Mutating a minibinder against a Bacteroidota cAMP-binding domain

Target sequence: MNHQQTLNRALKGIGDFSQQQSALIGEHCAFLKVNKQETLLAAGQVCNAFLFLLTGACYQFRKTDADPNIIDLHLAGDCVVNQLSFISQQPSNETIAAYENSELLVLTIQSLHRLIALSPAFLQLAKLLQVSTLRAEFYDNAMTPAEKYHRVLDDKPQLIQIFPLKYIASYLKITPETLSRVRAAI

Starting binder, 69 residues: EEVYASVTIYLDPDEPLDVDARRRDDGTFVVEVYDGNGRVLAKINPDNEEEAYQLLKDIVALYLRSRLE

Here is the predicted structure of the unmutated complex.
Amino acid sequence: MNHQQTLNRALKGIGDFSQQQSALIGEHCAFLKVNKQETLLAAGQVCNAFLFLLTGACYQFRKTDADPNIIDLHLAGDCVVNQLSFISQQPSNETIAAYENSELLVLTIQSLHRLIALSPAFLQLAKLLQVSTLRAEFYDNAMTPAEKYHRVLDDKPQLIQIFPLKYIASYLKITPETLSRVRAAI
Amino acid sequence: EEVYASVTIYLDPDEPLDVDARRRDDGTFVVEVYDGNGRVLAKINPDNEEEAYQLLKDIVALYLRSRLE
Repeated sequence: MNHQQTLNRALKGIGDFSQQQSALIGEHCAFLKVNKQETLLAAGQVCNAFLFLLTGACYQFRKTDADPNIIDLHLAGDCVVNQLSFISQQPSNETIAAYENSELLVLTIQSLHRLIALSPAFLQLAKLLQVSTLRAEFYDNAMTPAEKYHRVLDDKPQLIQIFPLKYIASYLKITPETLSRVRAAI
Repeated sequence: EEVYASVTIYLDPDEPLDVDARRRDDGTFVVEVYDGNGRVLAKINPDNEEEAYQLLKDIVALYLRSRLE
């Protein structure tokens, strides 16, 4: 799958883009290779870009004295961004880093403004600024740990294969011990 | 169908931009951007009412920044 096809997958479900419009988005992106554990956005920095993950894996987290507090986990095909920092242009409280060697297409906010100036159709990219309902639901305690885990299996099963148990548990807002018990009972 | 939030932007008085948040008859949501002639320029389908409202606000912010920079 080429970079454009992977970009199109990242844009799926966001809005209706013609083939020409999707190509224009790709033309306004810069390609970036990063090594495992390389920082893409450090806490305290302003998020200036959408990061379309082509290969590899990324994670968004807040550092602690021990294991990181996971905000989000990303696979190829995802768009990675700190939404609040991007729209507000104020410093992020979270860090984004590559979990594996990764390749990305970078769409800066300046390039986004240029696209919008070419056509208001590119305002559809604003959908990427919506925080996933899944993240909100995990904080809400309305779901049991088993329900949270099954939701990941249904929506993003590859996360379980790539990220360690403790990162998955943090993402689900449960303890690793609780997640281990949920997995053993299946 | 129901329009429950709408913003019109007149940065170019000859080319106003309308952003509407609507609930469709089937209970789904849409945010649409129109030109001054009523032509749909962009169409996005948020998952719920709160996302539709936030999306409308984000669209307005992005448009204003793109035109004022």

The target is a cAMP-binding domain from Bacteroidota, belonging to CRP or to a regulatory subunit of a cAMP-dependent protein kinase. Its site is largely helical, with nonpolar Ile87, Leu112, Ile116, Pro120, Leu123, Ala126 and Leu129 alongside polar His113, Gln124, Lys127, Gln130 and Thr133. The binder meets it mainly with a helix and its fourth strand. All structures and rankings here come from computer prediction, with nothing measured.

What happens when the binder takes Leu17Arg, Leu62Trp and Ser66His together? Leu17, in the second strand, grazes target Pro120 and Leu123. In the helix, Leu62 rests on target Ile87, Leu112 and Ala126, and Ser66 on His113 and Ile116. The mutant ranks far lower than the start and cannot be placed reliably on the target. Tryptophan and histidine may crowd the helix face, though no single mutation can be blamed.

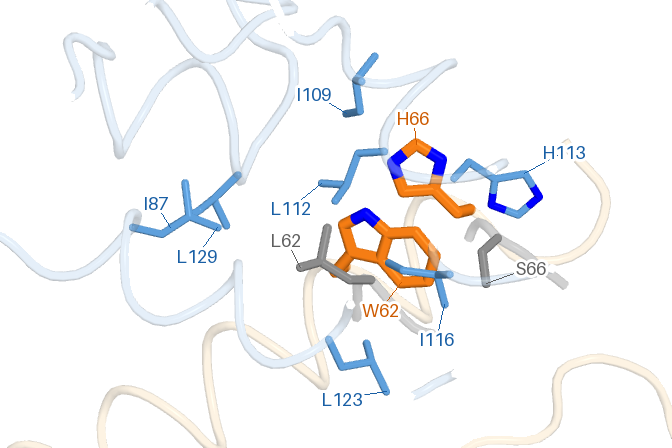
Leu62Trp and Ser66His, with old side chains in gray, new ones in orange, and target residues including Ile87, Leu112 and His113 in blue. Each close-up shows one of several predicted models, with close polar atoms joined by dashes; the text goes by what most predictions agree on, which may be fewer bonds.

What about Leu41Phe, where the fourth strand lies against target Pro120? This mutant ranks higher and becomes the best design so far. Phenylalanine meets the same proline, and its longer reach may cover that ring better. The gain comes although binder Val33 leaves target Leu123 and binder Glu51 loses its salt bridge to target Lys127.

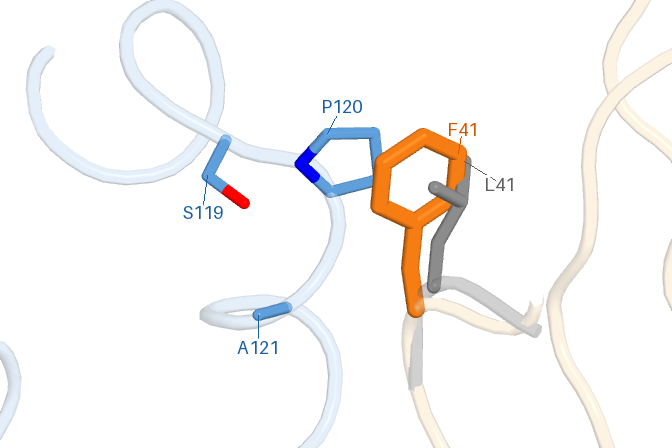
Leu41Phe beside target Ser119, Pro120 and Ala121.

How do Asn48Asp, Leu55Arg and Leu62Val fare? Loop residue Asn48 only brushes target Thr133, while in the helix Leu55 contacts target Ala126 and Lys127, and Leu62 contacts Ile87, Leu112, Ala126 and Leu129. The mutant ranks far lower than the best design so far, with no dependable binding arrangement. Arginine may be repelled by target Lys127, and valine may be too short to fill the leucine's place.

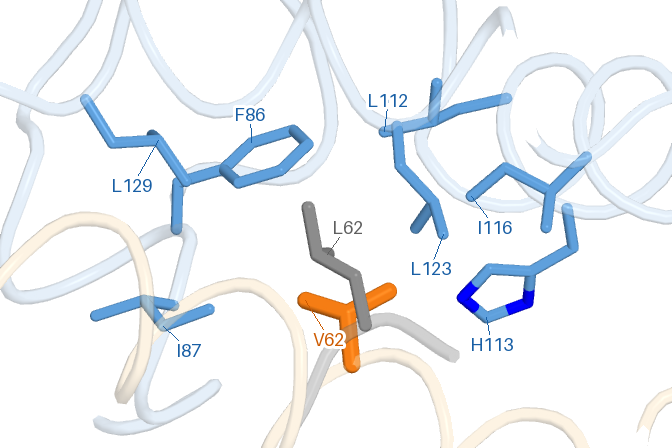
Leu62Val laid onto the earlier pose, near target Ile87, Leu112 and Leu129.

What does Phe41Met do at the contact with target Pro120? The ranking is about the same, so Phe41 stays. Methionine also lies on the proline, and binder Val33 regains target Leu123. An aromatic ring seems unnecessary here, provided the nonpolar side chain reaches farther than leucine.

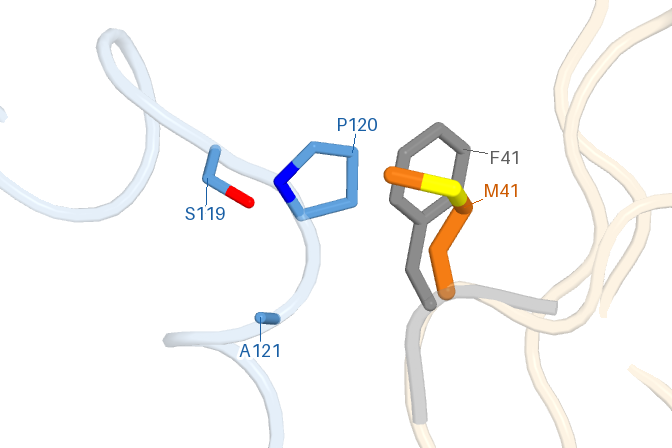
Phe41Met with target Ser119, Pro120 and Ala121.

What follows from Glu51Gln, at a helix position now only skimming target Lys127, Gln130, Val131 and Thr133? The mutant ranks higher, and Gln51 is carried forward. It hydrogen bonds to the backbone of target Val131, while binder Phe41 adds target Ala121 and binder Asp47 settles on target Thr133. Unlike charged glutamate, glutamine can donate a hydrogen bond, which probably suits this target loop.

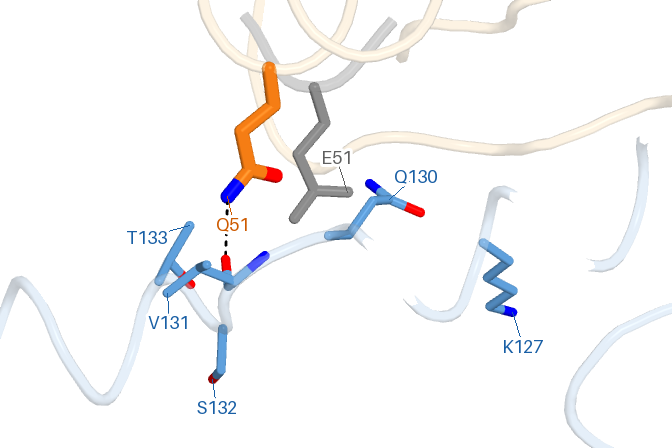
Glu51Gln near target Lys127, Gln130, Val131 and Thr133.

How does the design respond to Asp47Ser, Asp58Met and Arg65Leu? Loop residue Asp47 touches target Thr133; along the helix, Asp58 meets target Ile87 and Leu129, and Arg65 meets His113. The combination ranks far lower. Met58 adds target Ala126 and Leu65 moves to Phe86, but Ser47 has no lasting contact and binder Gln51 loses its bond to target Val131. Losses along that end of the site may outweigh the new nonpolar contacts.

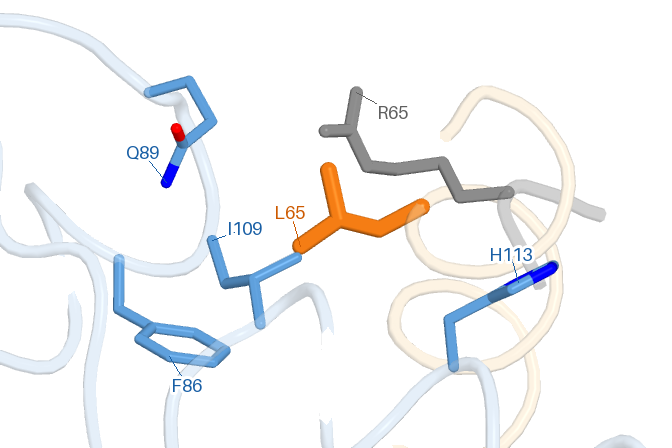
Arg65Leu among target Phe86, Gln89, Ile109 and His113.

And Asp58Tyr, replacing only the aspartate that lies on target Ile87 and Leu129? It ranks far lower. Tyrosine keeps both partners, but binder Leu62 loses target Ile87. In this setting, the bulky ring may disturb its neighbor one helical turn away.

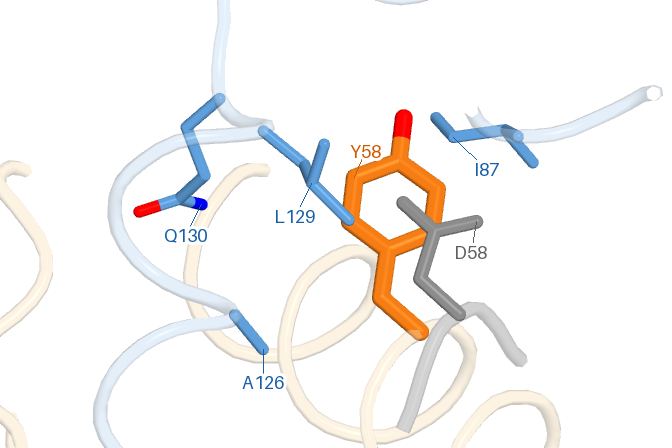
Asp58Tyr with target Ile87, Ala126, Leu129 and Gln130.

What is the effect of Ser66Tyr, where the end of the helix meets target His113 and Ile116? The mutant ranks far lower. Tyrosine keeps those contacts and adds target Ala117, yet binder Gln51 trades its bond to target Val131 for one to Thr133, and binder Phe41 and Asp47 lose target Ala121 and Thr133, respectively. Bulk at this end may unsettle the rest of the interface.

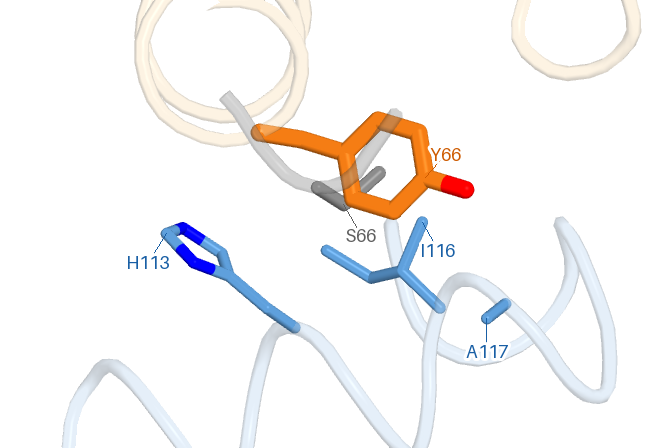
Ser66Tyr beside target His113, Ile116 and Ala117.

What if the helix tyrosine resting on target Leu123 is changed by Tyr63Glu? The design ranks lower. Glutamate finds no stable partner, and binder Leu62 and Arg65 lose contacts with target Ala126 and His113, respectively, although binder Leu11 and Val33 gain some. A charged group is probably poor cover for a leucine.

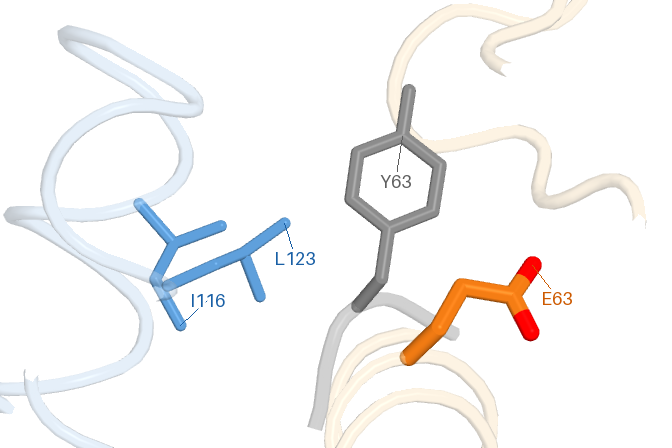
Tyr63Glu near target Ile116 and Leu123.

What comes of combining Asp18Ile, Ala42Gly and Asp58Tyr? Asp18, in the second strand, has no regular partner, Ala42 in the fourth touches target Gln124, and Asp58 lies on target Ile87 and Leu129. The mutant ranks higher, and all three mutations join the best design so far. Ile18 remains without a partner, Gly42 only grazes target Gln124, Tyr58 keeps the aspartate's contacts, and binder Gln54 gains a hydrogen bond to target Gln130. Since Asp58Tyr alone ranks far lower, one or both companions make the difference. Glycine might give the binder room to settle, but the contacts do not establish why.

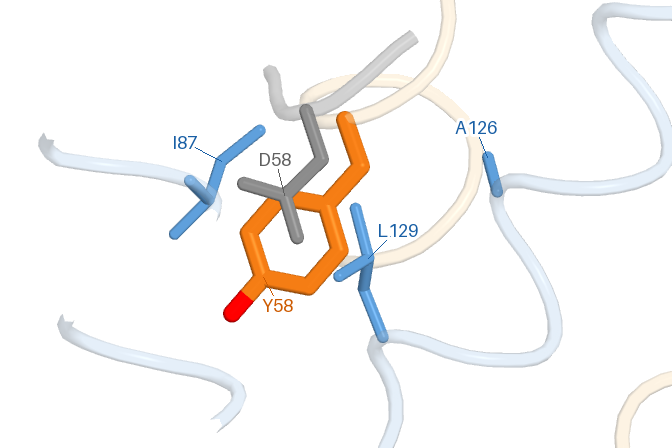
Asp58Tyr against target Ile87, Ala126 and Leu129.

Where do Phe41Tyr, Gln51Tyr and Ala61Ile leave the design? Phe41 covers target Pro120 and Ala121, Gln51 bonds to target Gln130 and Val131, and helix residue Ala61 makes no consistent contact. This mutant ranks far lower. The binder shifts, with Tyr41 also reaching target Leu123 and Gln124, and Tyr51 turning to Leu84, Ile87 and Leu129; Ile61 stays unengaged. Losing the glutamine's bonds is one plausible cause.

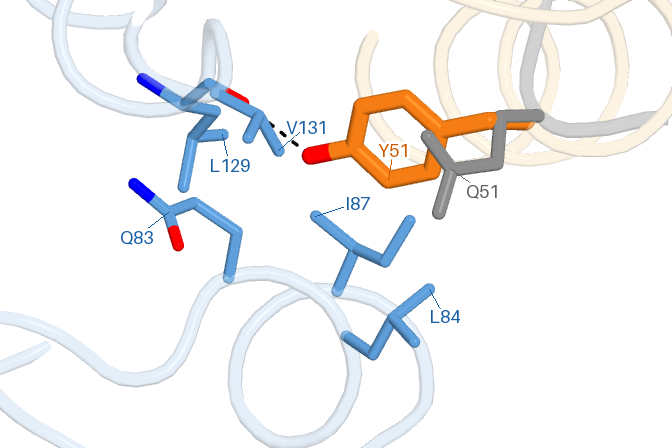
Gln51Tyr near target Leu84, Ile87 and Leu129, with the old binder laid onto the new pose.

How about Lys43Asp, Asn45Tyr and Tyr58Phe? Strand residue Lys43 lightly touches target Gly15, Asp16 and Gln124, loop residue Asn45 brushes target Lys127, and Tyr58 sits on target Ile87 and Leu129. The result ranks far lower. In a shifted pose, Asp43 forms a salt bridge with target Lys127, Tyr45 makes a backbone hydrogen bond to Gln130, and Phe58 adds Phe86 and Ile109. Binder Ile44 loses target Gln124, and binder Gln51 its bond to target Gln130, so the new contacts may come at the cost of a better arrangement.

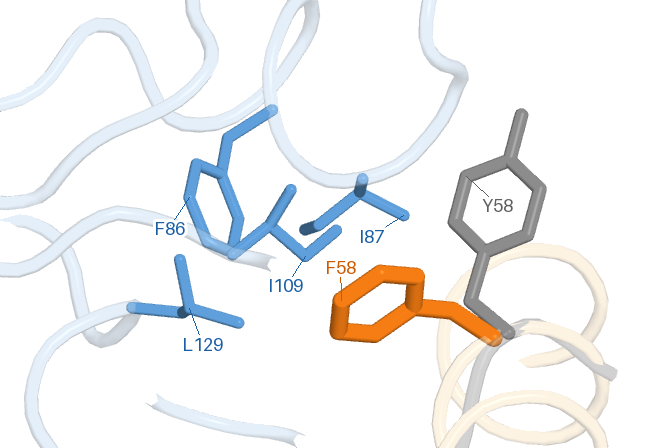
Tyr58Phe near target Phe86, Ile87, Ile109 and Leu129, with the old binder laid onto the new pose.

What does Lys43Arg change, given the lysine's glancing contact with target Gly15, Asp16 and Gln124? The ranking is essentially unchanged, and Lys43 is retained. Arginine skims the same residues, as might be expected of a swap that preserves charge at the rim.

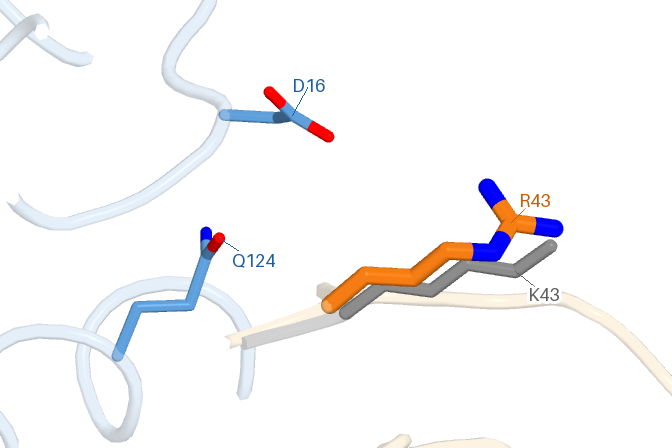
Lys43Arg beside target Asp16 and Gln124.

What happens with Phe41Lys, Ile44Met and Ile59Phe? On the fourth strand, Phe41 contacts target Pro120 and Ala121, and Ile44 contacts Gln124 and Lys127; helix residue Ile59 touches target Leu123. The mutant ranks far lower, and its placement is too uncertain to read contacts from. A charge beside the proline or crowding between strand and helix could be responsible.

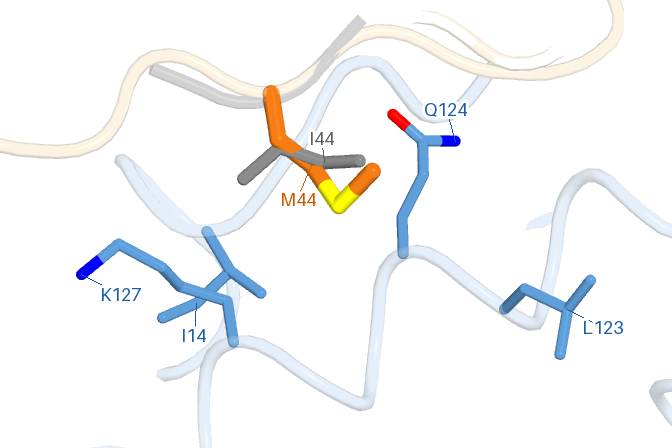
Ile44Met laid onto the earlier pose, near target Leu123, Gln124 and Lys127.

How does Asp47Tyr do, replacing a loop aspartate that touches and hydrogen bonds to target Thr133? It ranks lower. Tyrosine lies against target Gln130 and Thr133 without that bond, and binder Gln54 loses its own bond to Gln130. This polar edge appears to reward hydrogen bonding over added surface.

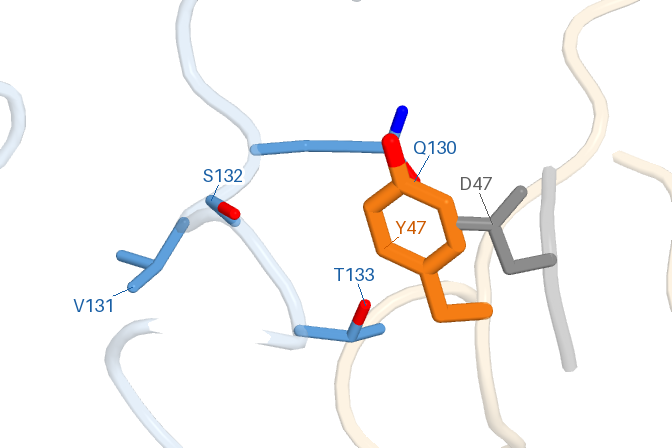
Asp47Tyr with target Gln130, Val131, Ser132 and Thr133.

What about Ile44Tyr, where the strand leans on target Gln124 and Lys127? The design ranks far lower. Tyrosine keeps Lys127 and bonds to the backbone of target Leu123, but binder Gln51 and Gln54 lose their bonds to target Val131 and Gln130, respectively. The larger ring may push the helix away from that loop.

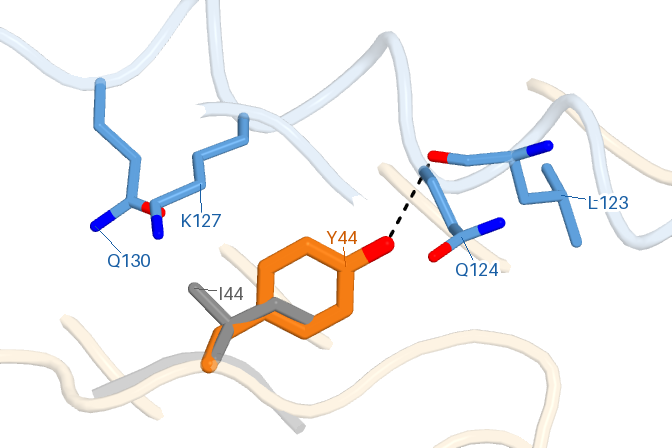
Ile44Tyr near target Leu123, Gln124 and Lys127, with the old binder laid onto the new pose.

What results from Arg65Gln, when the helix arginine touches target His113 and bonds to the backbone of Ile87? The two designs rank about level, so Arg65 stays. Glutamine both touches and hydrogen bonds to His113, perhaps making up for the lost backbone bond.

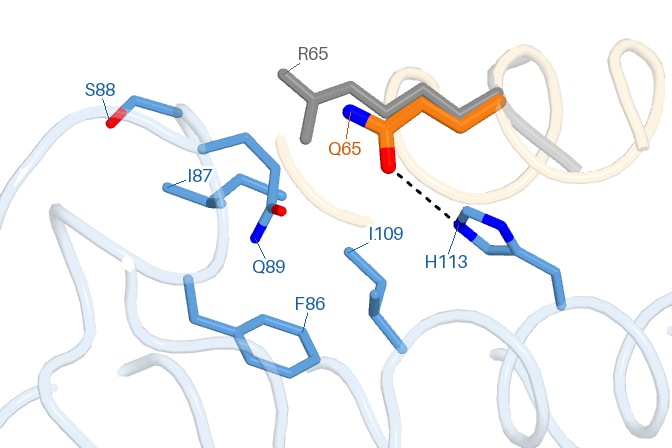
Arg65Gln among target Ile87, Gln89 and His113.

The best design overall carries Asp18Ile, Leu41Phe, Ala42Gly, Glu51Gln and Asp58Tyr. It ranks far higher than the start, and its interface is predicted with confidence.

Final sequence: EEVYASVTIYLDPDEPLIVDARRRDDGTFVVEVYDGNGRVFGKINPDNEEQAYQLLKYIVALYLRSRLE

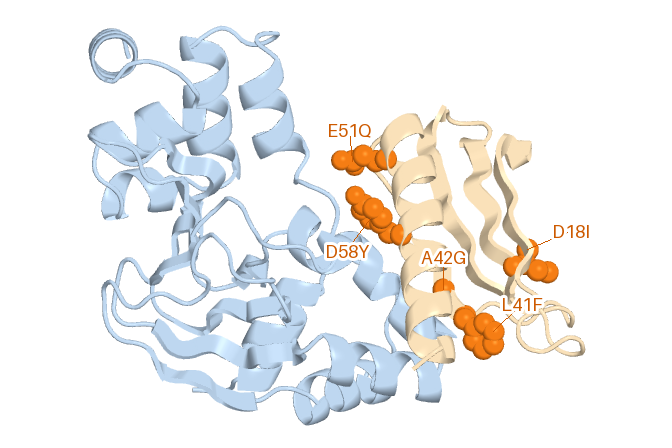
The final complex, with the target in pale blue, the binder in pale orange, and side chains that differ from the start as orange spheres.

What does this target want from a binder? The predictions favor a largely nonpolar helix face, with binder Leu55, Ile59, Leu62 and Tyr63 covering target Ile87, Leu112, Leu123 and Ala126. On the binder's strand, they favor phenylalanine or methionine at 41 over target Pro120, and isoleucine at 44 against target Gln124 and Lys127. Binder Tyr58 is favored only in the company of Ile18 and Gly42, whose separate roles are untested.

Toward target Gln130, Val131 and Thr133, the predictions favor hydrogen bonding from binder Asp47, Gln51 and Gln54. There is latitude for lysine or arginine at binder position 43, and for arginine or glutamine at 65. They disfavor tyrosine at 44, 47 or 66 and glutamate at 63. Positive charge at 41 or 55 and resizing Leu62 also look risky, though these appear only in combinations. A new contact is often a poor trade in these predictions when it displaces existing ones.